# Antibody Fv mutants against an XRE family transcriptional regulator

The target is an XRE family transcriptional regulator from Eubacteriales, possibly a single domain of it.

Target sequence: MIELGEKLKALRTENHLRQDQVARLVNVEKSSISMYETGMRQPSYTTLVRLADVFNVTTDYLLGRKNSSPLDLSGLTAAEAEMINQLVASMTDKNRKLEELKR

Starting Fv, with heavy chain (HC) and light chain (LC) each numbered sequentially: VH: QVQLVQSGAEVKKPGSSVKVSCKASGGSLGINNVSWVRQAPGQGLEWMGGIIRFFGTINYAQKFQGRVTITADESTSTAYMELSSLRSEDTAVYYCARLRYVFSRDDDGPYVTFIIWGQGTTVTVSS VL: QSALTQPASVSASPGQSITISCTGTSSDVGLLAAVSWYQQHPGKAPKLLIFDVDGPGSGVSHRFSGSKSGNTASLTISGLQAEDEADYYCASSINIYRQVFGTGTKVTVL

Structure prediction before any mutation:
Amino acid sequence: MIELGEKLKALRTENHLRQDQVARLVNVEKSSISMYETGMRQPSYTTLVRLADVFNVTTDYLLGRKNSSPLDLSGLTAAEAEMINQLVASMTDKNRKLEELKR
Amino acid sequence: QVQLVQSGAEVKKPGSSVKVSCKASGGSLGINNVSWVRQAPGQGLEWMGGIIRFFGTINYAQKFQGRVTITADESTSTAYMELSSLRSEDTAVYYCARLRYVFSRDDDGPYVTFIIWGQGTTVTVSS
Amino acid sequence: QSALTQPASVSASPGQSITISCTGTSSDVGLLAAVSWYQQHPGKAPKLLIFDVDGPGSGVSHRFSGSKSGNTASLTISGLQAEDEADYYCASSINIYRQVFGTGTKVTVL
């Protein structure tokens, strides 16, 4: 599975954007973009959606989820979207651990 | 190679509606930031509106406000433009175009440019 | 009516240089902040030539160059070739919510 950080850096470079410009487009600190690209930190759901919009890609592409149904969170507050992000992360981690046990 | 492929030519009667599709193909292209531009015969390019997701907005040129509806379906990577209450003056080639964000050299922005265009869809409105 | 005015036509012989102007019809600040230029051959879709006043589009010949001075942006085509015969449009993105195209210029290669 390709890491999100590598995809974000490739997309940013392809779009001729600096890290600080991407940070302004998605309303985060420049250091956050650097952390996302190196894998030191994961973006919130809200930030992930904005990153997908900046680069004209789907969130499924960023997450490597070809079989996922799109999740429409457009009606949520930032706090609600963050709760969904934490839930998705928790469920994804659980599924990864289950897949490892099958090996 | 990213491409935008539009639906085929249409002949319509005055007062009807037309819905033009614009499908992104090749690679991992979303349709998050797409504009619609038309060109009447022998005329210049005219911006109609677009989906510009910077702060989650859809924007229409004032001239088309109330007659145009722009939508997108991420599951099929397809954008749509529907123009209602058609008149003979709406006879034109309709283009979709993918946007890219740009900052000026003074780091002002963001602005947009039209980096990839569909092949165009001819819509003819006649009685 | 467009807020960006271009000459209706420009012509020159092969090898010459031409300049196409794009002038704001309003004194509004920022109308030409991020001017782009598009080439359109007959029956074909427009193609990006220049973004942000003078930045070349992907794969665009260095014969195409852009500049801005005051309320006028310019596209220069040097070493004019037969395939440069096309319509040329400037466009302004005043902000992400407002886009406008210039009136268009037909370039004829004599």

All structures and outcomes here are computed predictions that have not been tested experimentally.

## HC F103L

The first mutant replaces aromatic HC Phe103, in CDR-H3, with the smaller, branched leucine. The reference, meaning the best design so far, is the starting Fv, which cannot be placed reliably on the target, so Phe103 has no assignable contacts.

What F103L does is reduce predicted binding. The mutant's placement is also uncertain, leaving no contacts to explain the loss, and the reference stands.

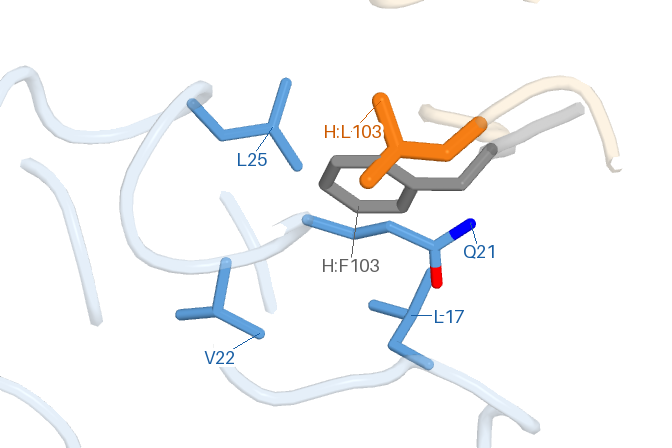
HC F103L near target Leu17, Gln21, Val22 and Leu25, with the old binder overlaid on the new pose; in close-ups, old side chains are gray, new ones orange and target residues blue. Each close-up shows one of several predicted models, with close polar atoms joined by dashes; the text counts only contacts that most of the models share.

## HC G30L/R100T/F103M

Flexible HC Gly30 in CDR-H1 becomes leucine, while in CDR-H3 Arg100 becomes neutral threonine and Phe103 becomes methionine. None of the original residues has an established partner.

Predicted affinity decreases relative to the reference. No dependable binding mode emerges, and the three changes are dropped without their effects being separable.

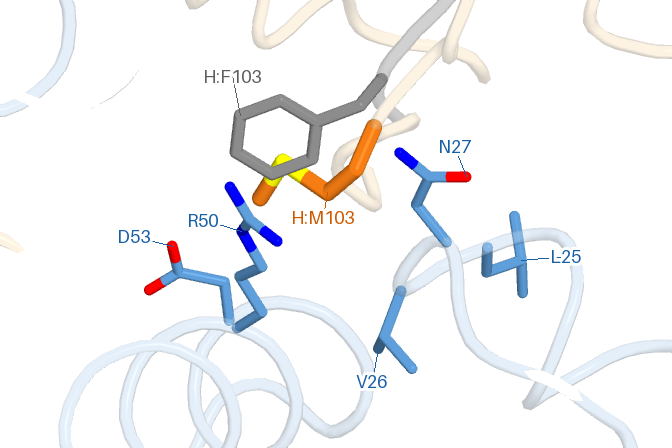
HC F103M near target Leu25, Val26, Asn27, Arg50 and Asp53, with the old binder overlaid on the new pose.

## HC S28I/N33K/R98Y

In CDR-H1, polar HC Ser28 becomes hydrophobic isoleucine and Asn33 becomes positively charged lysine. Arg98, at the base of CDR-H3, becomes tyrosine. Their contacts in the reference are unknown.

What follows for modelled binding is impairment. The complex remains too uncertain to show why, and the reference is kept.

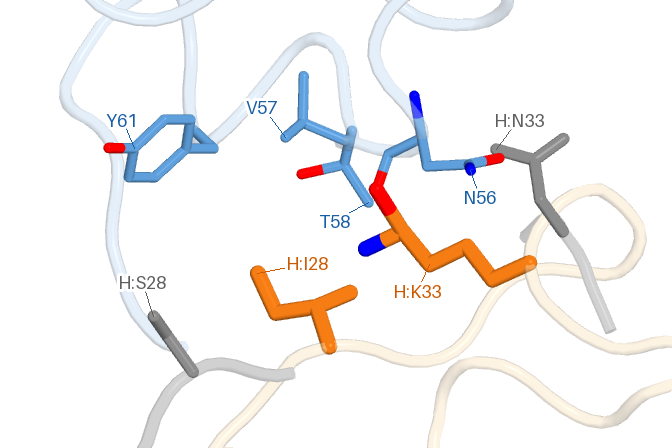
HC N33K and S28I near target Asn56, Val57, Thr58 and Tyr61, with the old binder overlaid on the new pose.

## HC L29I/R98H/F103D

HC Leu29 in CDR-H1 becomes its isomer isoleucine. In CDR-H3, Arg98 becomes histidine and Phe103 becomes aspartate, making the loop more negative. Again, the old residues have no defined contacts.

This mutant is predicted to bind worse. Its position on the target is unresolved, so the cause is unclear, and it is set aside.

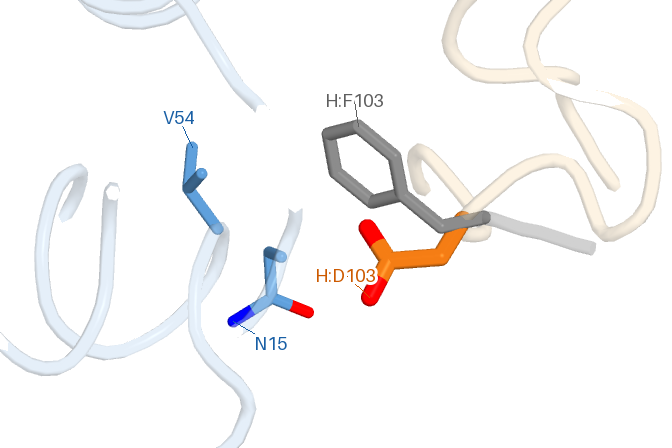
HC F103D near target Asn15 and Val54, with the old binder overlaid on the new pose.

## HC N32H/R53A/R100Y

HC Asn32 in CDR-H1 becomes histidine, Arg53 in CDR-H2 becomes alanine and Arg100 in CDR-H3 becomes tyrosine. This removes two positive charges whose partners, if any, are undetermined.

Of the two designs, the better predicted binder is the reference, which is retained. Neither docks convincingly enough to suggest a reason.

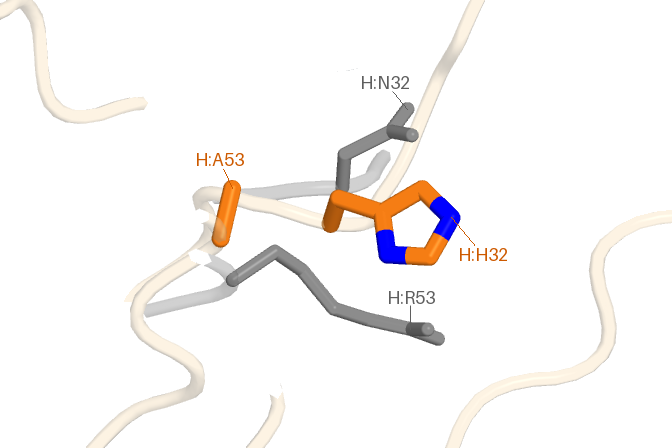
HC N32H and R53A, with the old binder overlaid on the new pose and no target residue close enough to draw.

## HC Y101F/R105K/V112T

Three conservative changes fall in CDR-H3: HC Tyr101 loses its hydroxyl, Arg105 becomes lysine and Val112 becomes the similarly shaped but polar threonine. The old residues have no known contacts.

Together, these changes boost predicted binding, and the mutant becomes the reference. A defined complex now appears, with HC Phe101 resting against target Leu25 and Val54, while Lys105 and Thr112 make no lasting contact. A ring without a hydroxyl plausibly suits this nonpolar patch, but no mutant isolates that change, and the other two could influence the loop's shape.

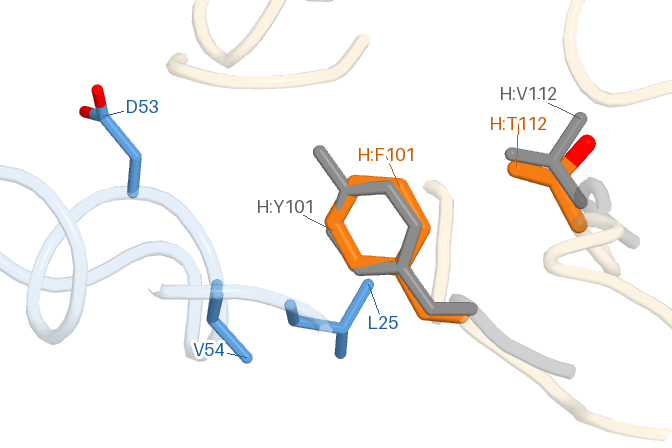
HC Y101F and V112T with target Leu25, Asp53 and Val54.

## HC F103M

HC Phe103 alone becomes methionine. In the new reference, its ring lies against target Leu17, Gln21, Arg24 and Leu25.

Predicted affinity decreases sharply, and the reference is unchanged. The mutant no longer has a well-defined place on the target. A broad, rigid ring probably covers this surface better than a flexible chain, which fits the poorer predictions for every earlier mutant lacking Phe103.

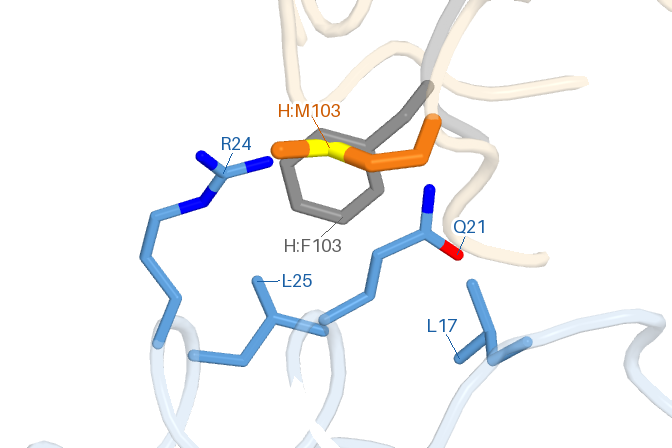
HC F103M with target Leu17, Gln21, Arg24 and Leu25, the mutant overlaid on the earlier design's pose.

## HC D107P

Proline replaces HC Asp107 in CDR-H3. The aspartate forms salt bridges with target Arg18 and Arg24 and hydrogen bonds to Gln21 and, through its backbone, Arg24. It also sits near the like charge of target Asp20.

The predicted consequence is impaired binding, so Asp107 stays. The mutant's binding mode is uncertain. Proline cannot pair with the arginines and restricts the backbone, either of which could account for the loss.

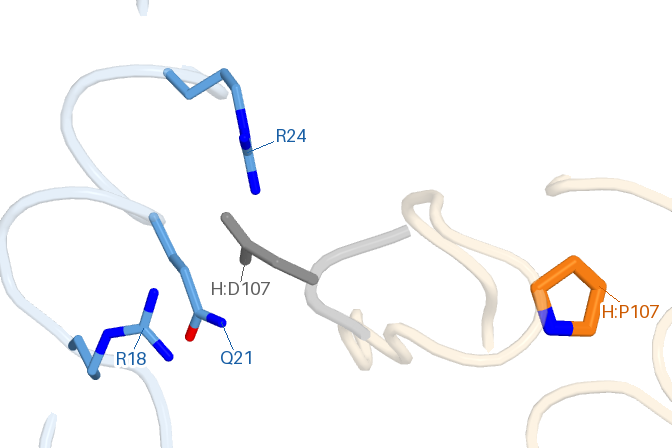
HC D107P with target Arg18, Gln21 and Arg24, the mutant overlaid on the earlier design's pose.

## HC G30N/L99G/D107T

HC Gly30 becomes asparagine, Leu99 in CDR-H3 becomes glycine and Asp107 becomes threonine. Gly30 and Leu99 both hydrogen bond through their backbones to target Asn56, and Asp107 pairs with target Arg18 and Arg24.

This mutant is predicted to bind far worse and is discarded. It cannot be positioned with confidence. Losing the charge may contribute, as may altered backbone flexibility beside target Asn56, but the effects cannot be separated.

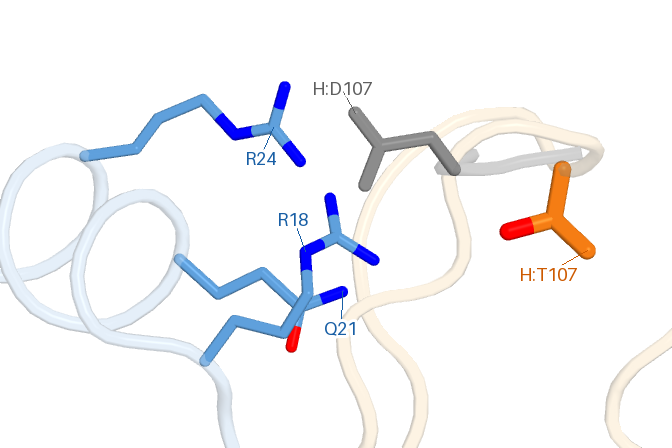
HC D107T with target Arg18, Gln21 and Arg24, the mutant overlaid on the earlier design's pose.

## HC I31V

HC Ile31 in CDR-H1, which only grazes target Asn56, is shortened by one carbon to valine.

Neither design is clearly the better predicted binder, and the reference keeps Ile31. Valine makes the same marginal contact, suggesting that the extra carbon adds little.

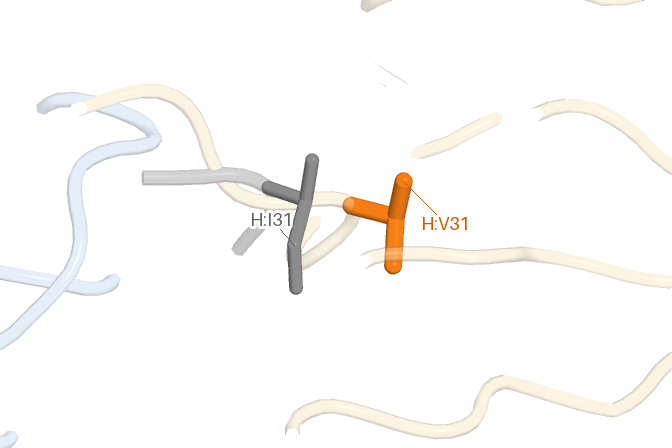
HC I31V, with no target residue close enough to draw.

## HC R100Y/F101H and LC F51Y

HC Arg100, which lies against target Asn15, becomes tyrosine. HC Phe101, which covers target Leu25 and Val54, becomes histidine. The framework residue LC Phe51, next to target His16, gains a hydroxyl.

These changes greatly reduce predicted binding, and none is kept. The complex loses its definition. Polar histidine is probably a poor match for the nonpolar patch, although either tyrosine could also be responsible.

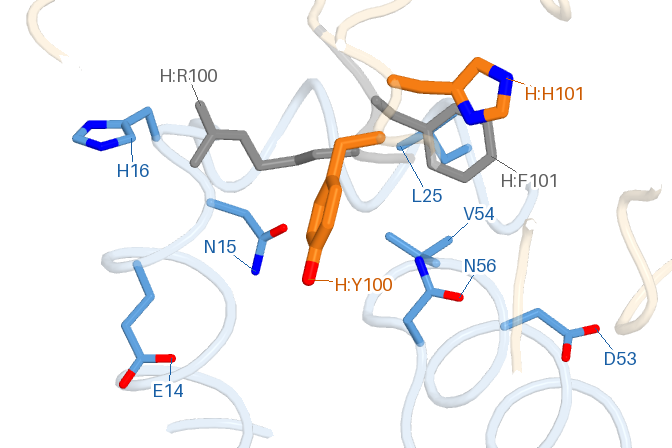
HC F101H and R100Y with target Glu14, Asn15, His16, Leu25, Asp53, Val54 and Asn56, the mutant overlaid on the earlier design's pose.

## HC F54L

HC Phe54 in CDR-H2 becomes leucine. Its ring makes only glancing contact with target Leu25 and Asp53.

Predicted affinity increases greatly, and this mutant becomes the reference. Leu54 nestles against target Leu25, Arg50, Asp53 and Val54, and HC Asn32 gains a hydrogen bond to the backbone of target Val57. The smaller, branched side chain likely fits between these helical residues where the ring does not, which may also let CDR-H1 settle closer.

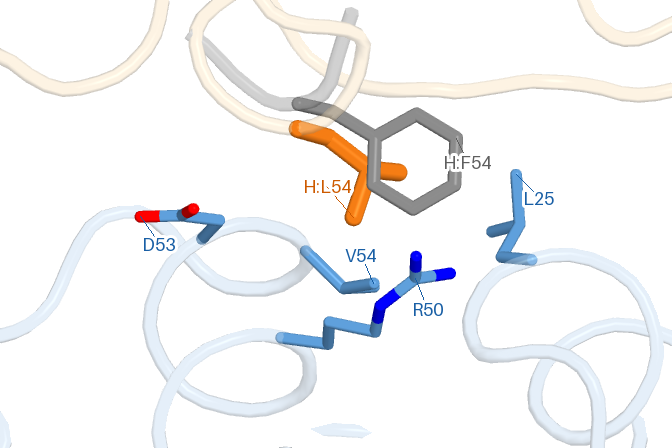
HC F54L with target Leu25, Arg50, Asp53 and Val54.

## HC N32K/D107S/G109Y

HC Asn32 becomes lysine, Asp107 becomes serine and Gly109 in CDR-H3 becomes tyrosine. Asn32 lies against target Asp53 and Asn56 and hydrogen bonds to Asp53 and the Val57 backbone. Asp107 engages target Arg18, Gln21 and Arg24, while Gly109 just brushes Arg24.

What follows for predicted binding is impairment, and the reference is retained. Lys32 forms a salt bridge with target Asp53, contacts Ala52 and Asn56, and makes a backbone hydrogen bond to Asn56. Ser107 and Tyr109 have no stable partners, though HC Asp108 now pairs with target Arg24. HC Asn33 and Leu99 each lose a hydrogen bond to target Asn56. The new salt bridges apparently do not make up for the lost polar contacts, but no single change can be blamed.

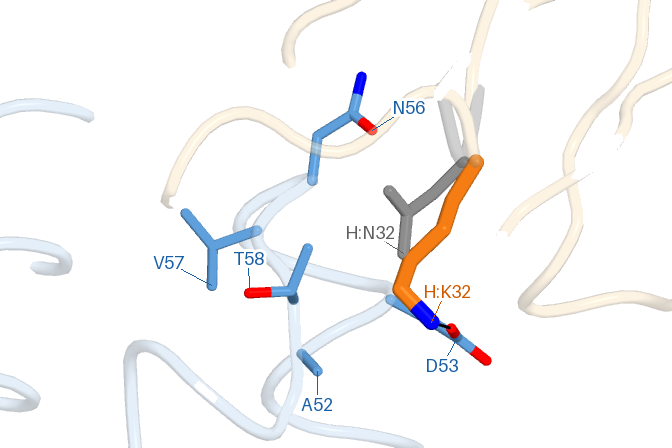
HC N32K with target Ala52, Asp53, Asn56, Val57 and Thr58.

## HC D106E

HC Asp106 in CDR-H3, which has no persistent target contact, is lengthened to glutamate.

The mutant is predicted to bind about as well as the reference and is not adopted. Glu106 also finds no partner, but its neighbors rearrange. HC Asp107 loses its bonds to target Arg18 and Gln21 and its unfavorable proximity to Asp20, while HC Asp108 gains a salt bridge and a backbone hydrogen bond with target Arg24. These shifts may roughly cancel.

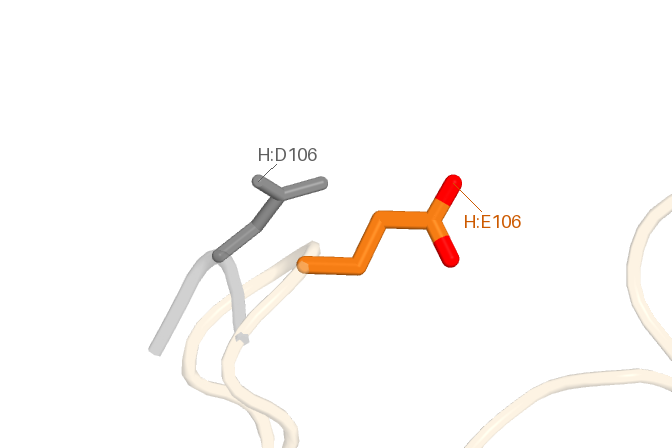
HC D106E, with the old binder overlaid on the new pose and no target residue close enough to draw.

## HC L29S

HC Leu29 in CDR-H1 becomes the small, polar serine. The leucine only skims the target loop formed by Asn56, Val57 and Thr58.

Of the two, the better predicted binder is the mutant, which becomes the reference. Ser29 lightly touches target Asn56 and Thr58, so its contacts do not explain the gain. Removing a bulky, poorly buried side chain may help CDR-H1 lie along the target.

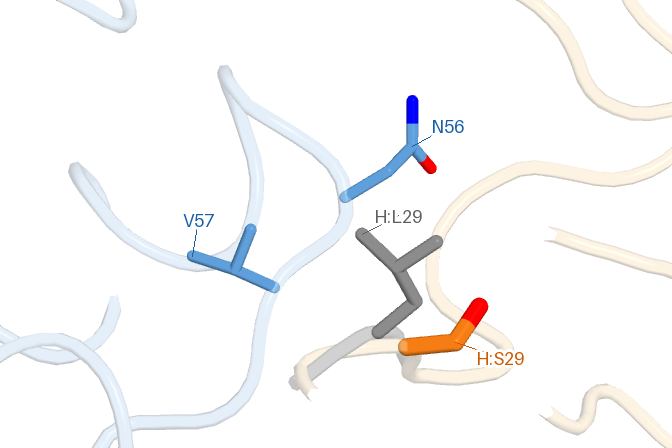
HC L29S with target Asn56 and Val57.

## The final design and what the target favors

The best design carries HC L29S/F54L/Y101F/R105K/V112T with an unchanged LC. It is predicted to bind far better than the starting Fv, although confidence in its interface is only moderate.

Final sequence: VH: QVQLVQSGAEVKKPGSSVKVSCKASGGSSGINNVSWVRQAPGQGLEWMGGIIRLFGTINYAQKFQGRVTITADESTSTAYMELSSLRSEDTAVYYCARLRFVFSKDDDGPYTTFIIWGQGTTVTVSS VL: QSALTQPASVSASPGQSITISCTGTSSDVGLLAAVSWYQQHPGKAPKLLIFDVDGPGSGVSHRFSGSKSGNTASLTISGLQAEDEADYYCASSINIYRQVFGTGTKVTVL

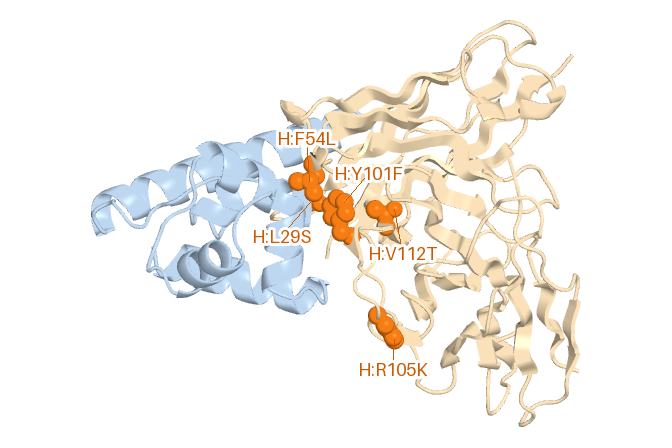
The whole final complex, with the target in pale blue, the binder in pale orange and side chains that differ from the start as orange spheres.

The predictions favor nonpolar side chains of the appropriate shape around target Leu25 and Val54. HC Leu54, Phe101, Phe103 and Pro110 all meet Leu25. Single changes support leucine over phenylalanine at HC 54 and phenylalanine over methionine or leucine at HC 103. The evidence for phenylalanine at HC 101 comes only from combined changes.

Polar contacts flank this patch. Target Arg18 and Arg24 appear to favor a nearby carboxylate, supplied by HC Asp107. Target Asp53 pairs with HC Arg53 and hydrogen bonds to HC Asn32 and Asn33, while target Asn56 bonds to HC Asn33 and the Leu99 backbone. At the edges, HC Ser28 meets target Val57, Thr58 and Tyr61, HC Arg98 and Arg100 lie against target Asn56 and Asn15 respectively, and LC Phe51 contacts target His16. Serine is preferred to leucine at HC 29, whereas conservative changes at HC 31 and 106 matter little.

The predictions argue against removing the ring at HC 103 or the charge at HC 107 and, less directly, against disturbing the hydrogen bonds around target Asn56.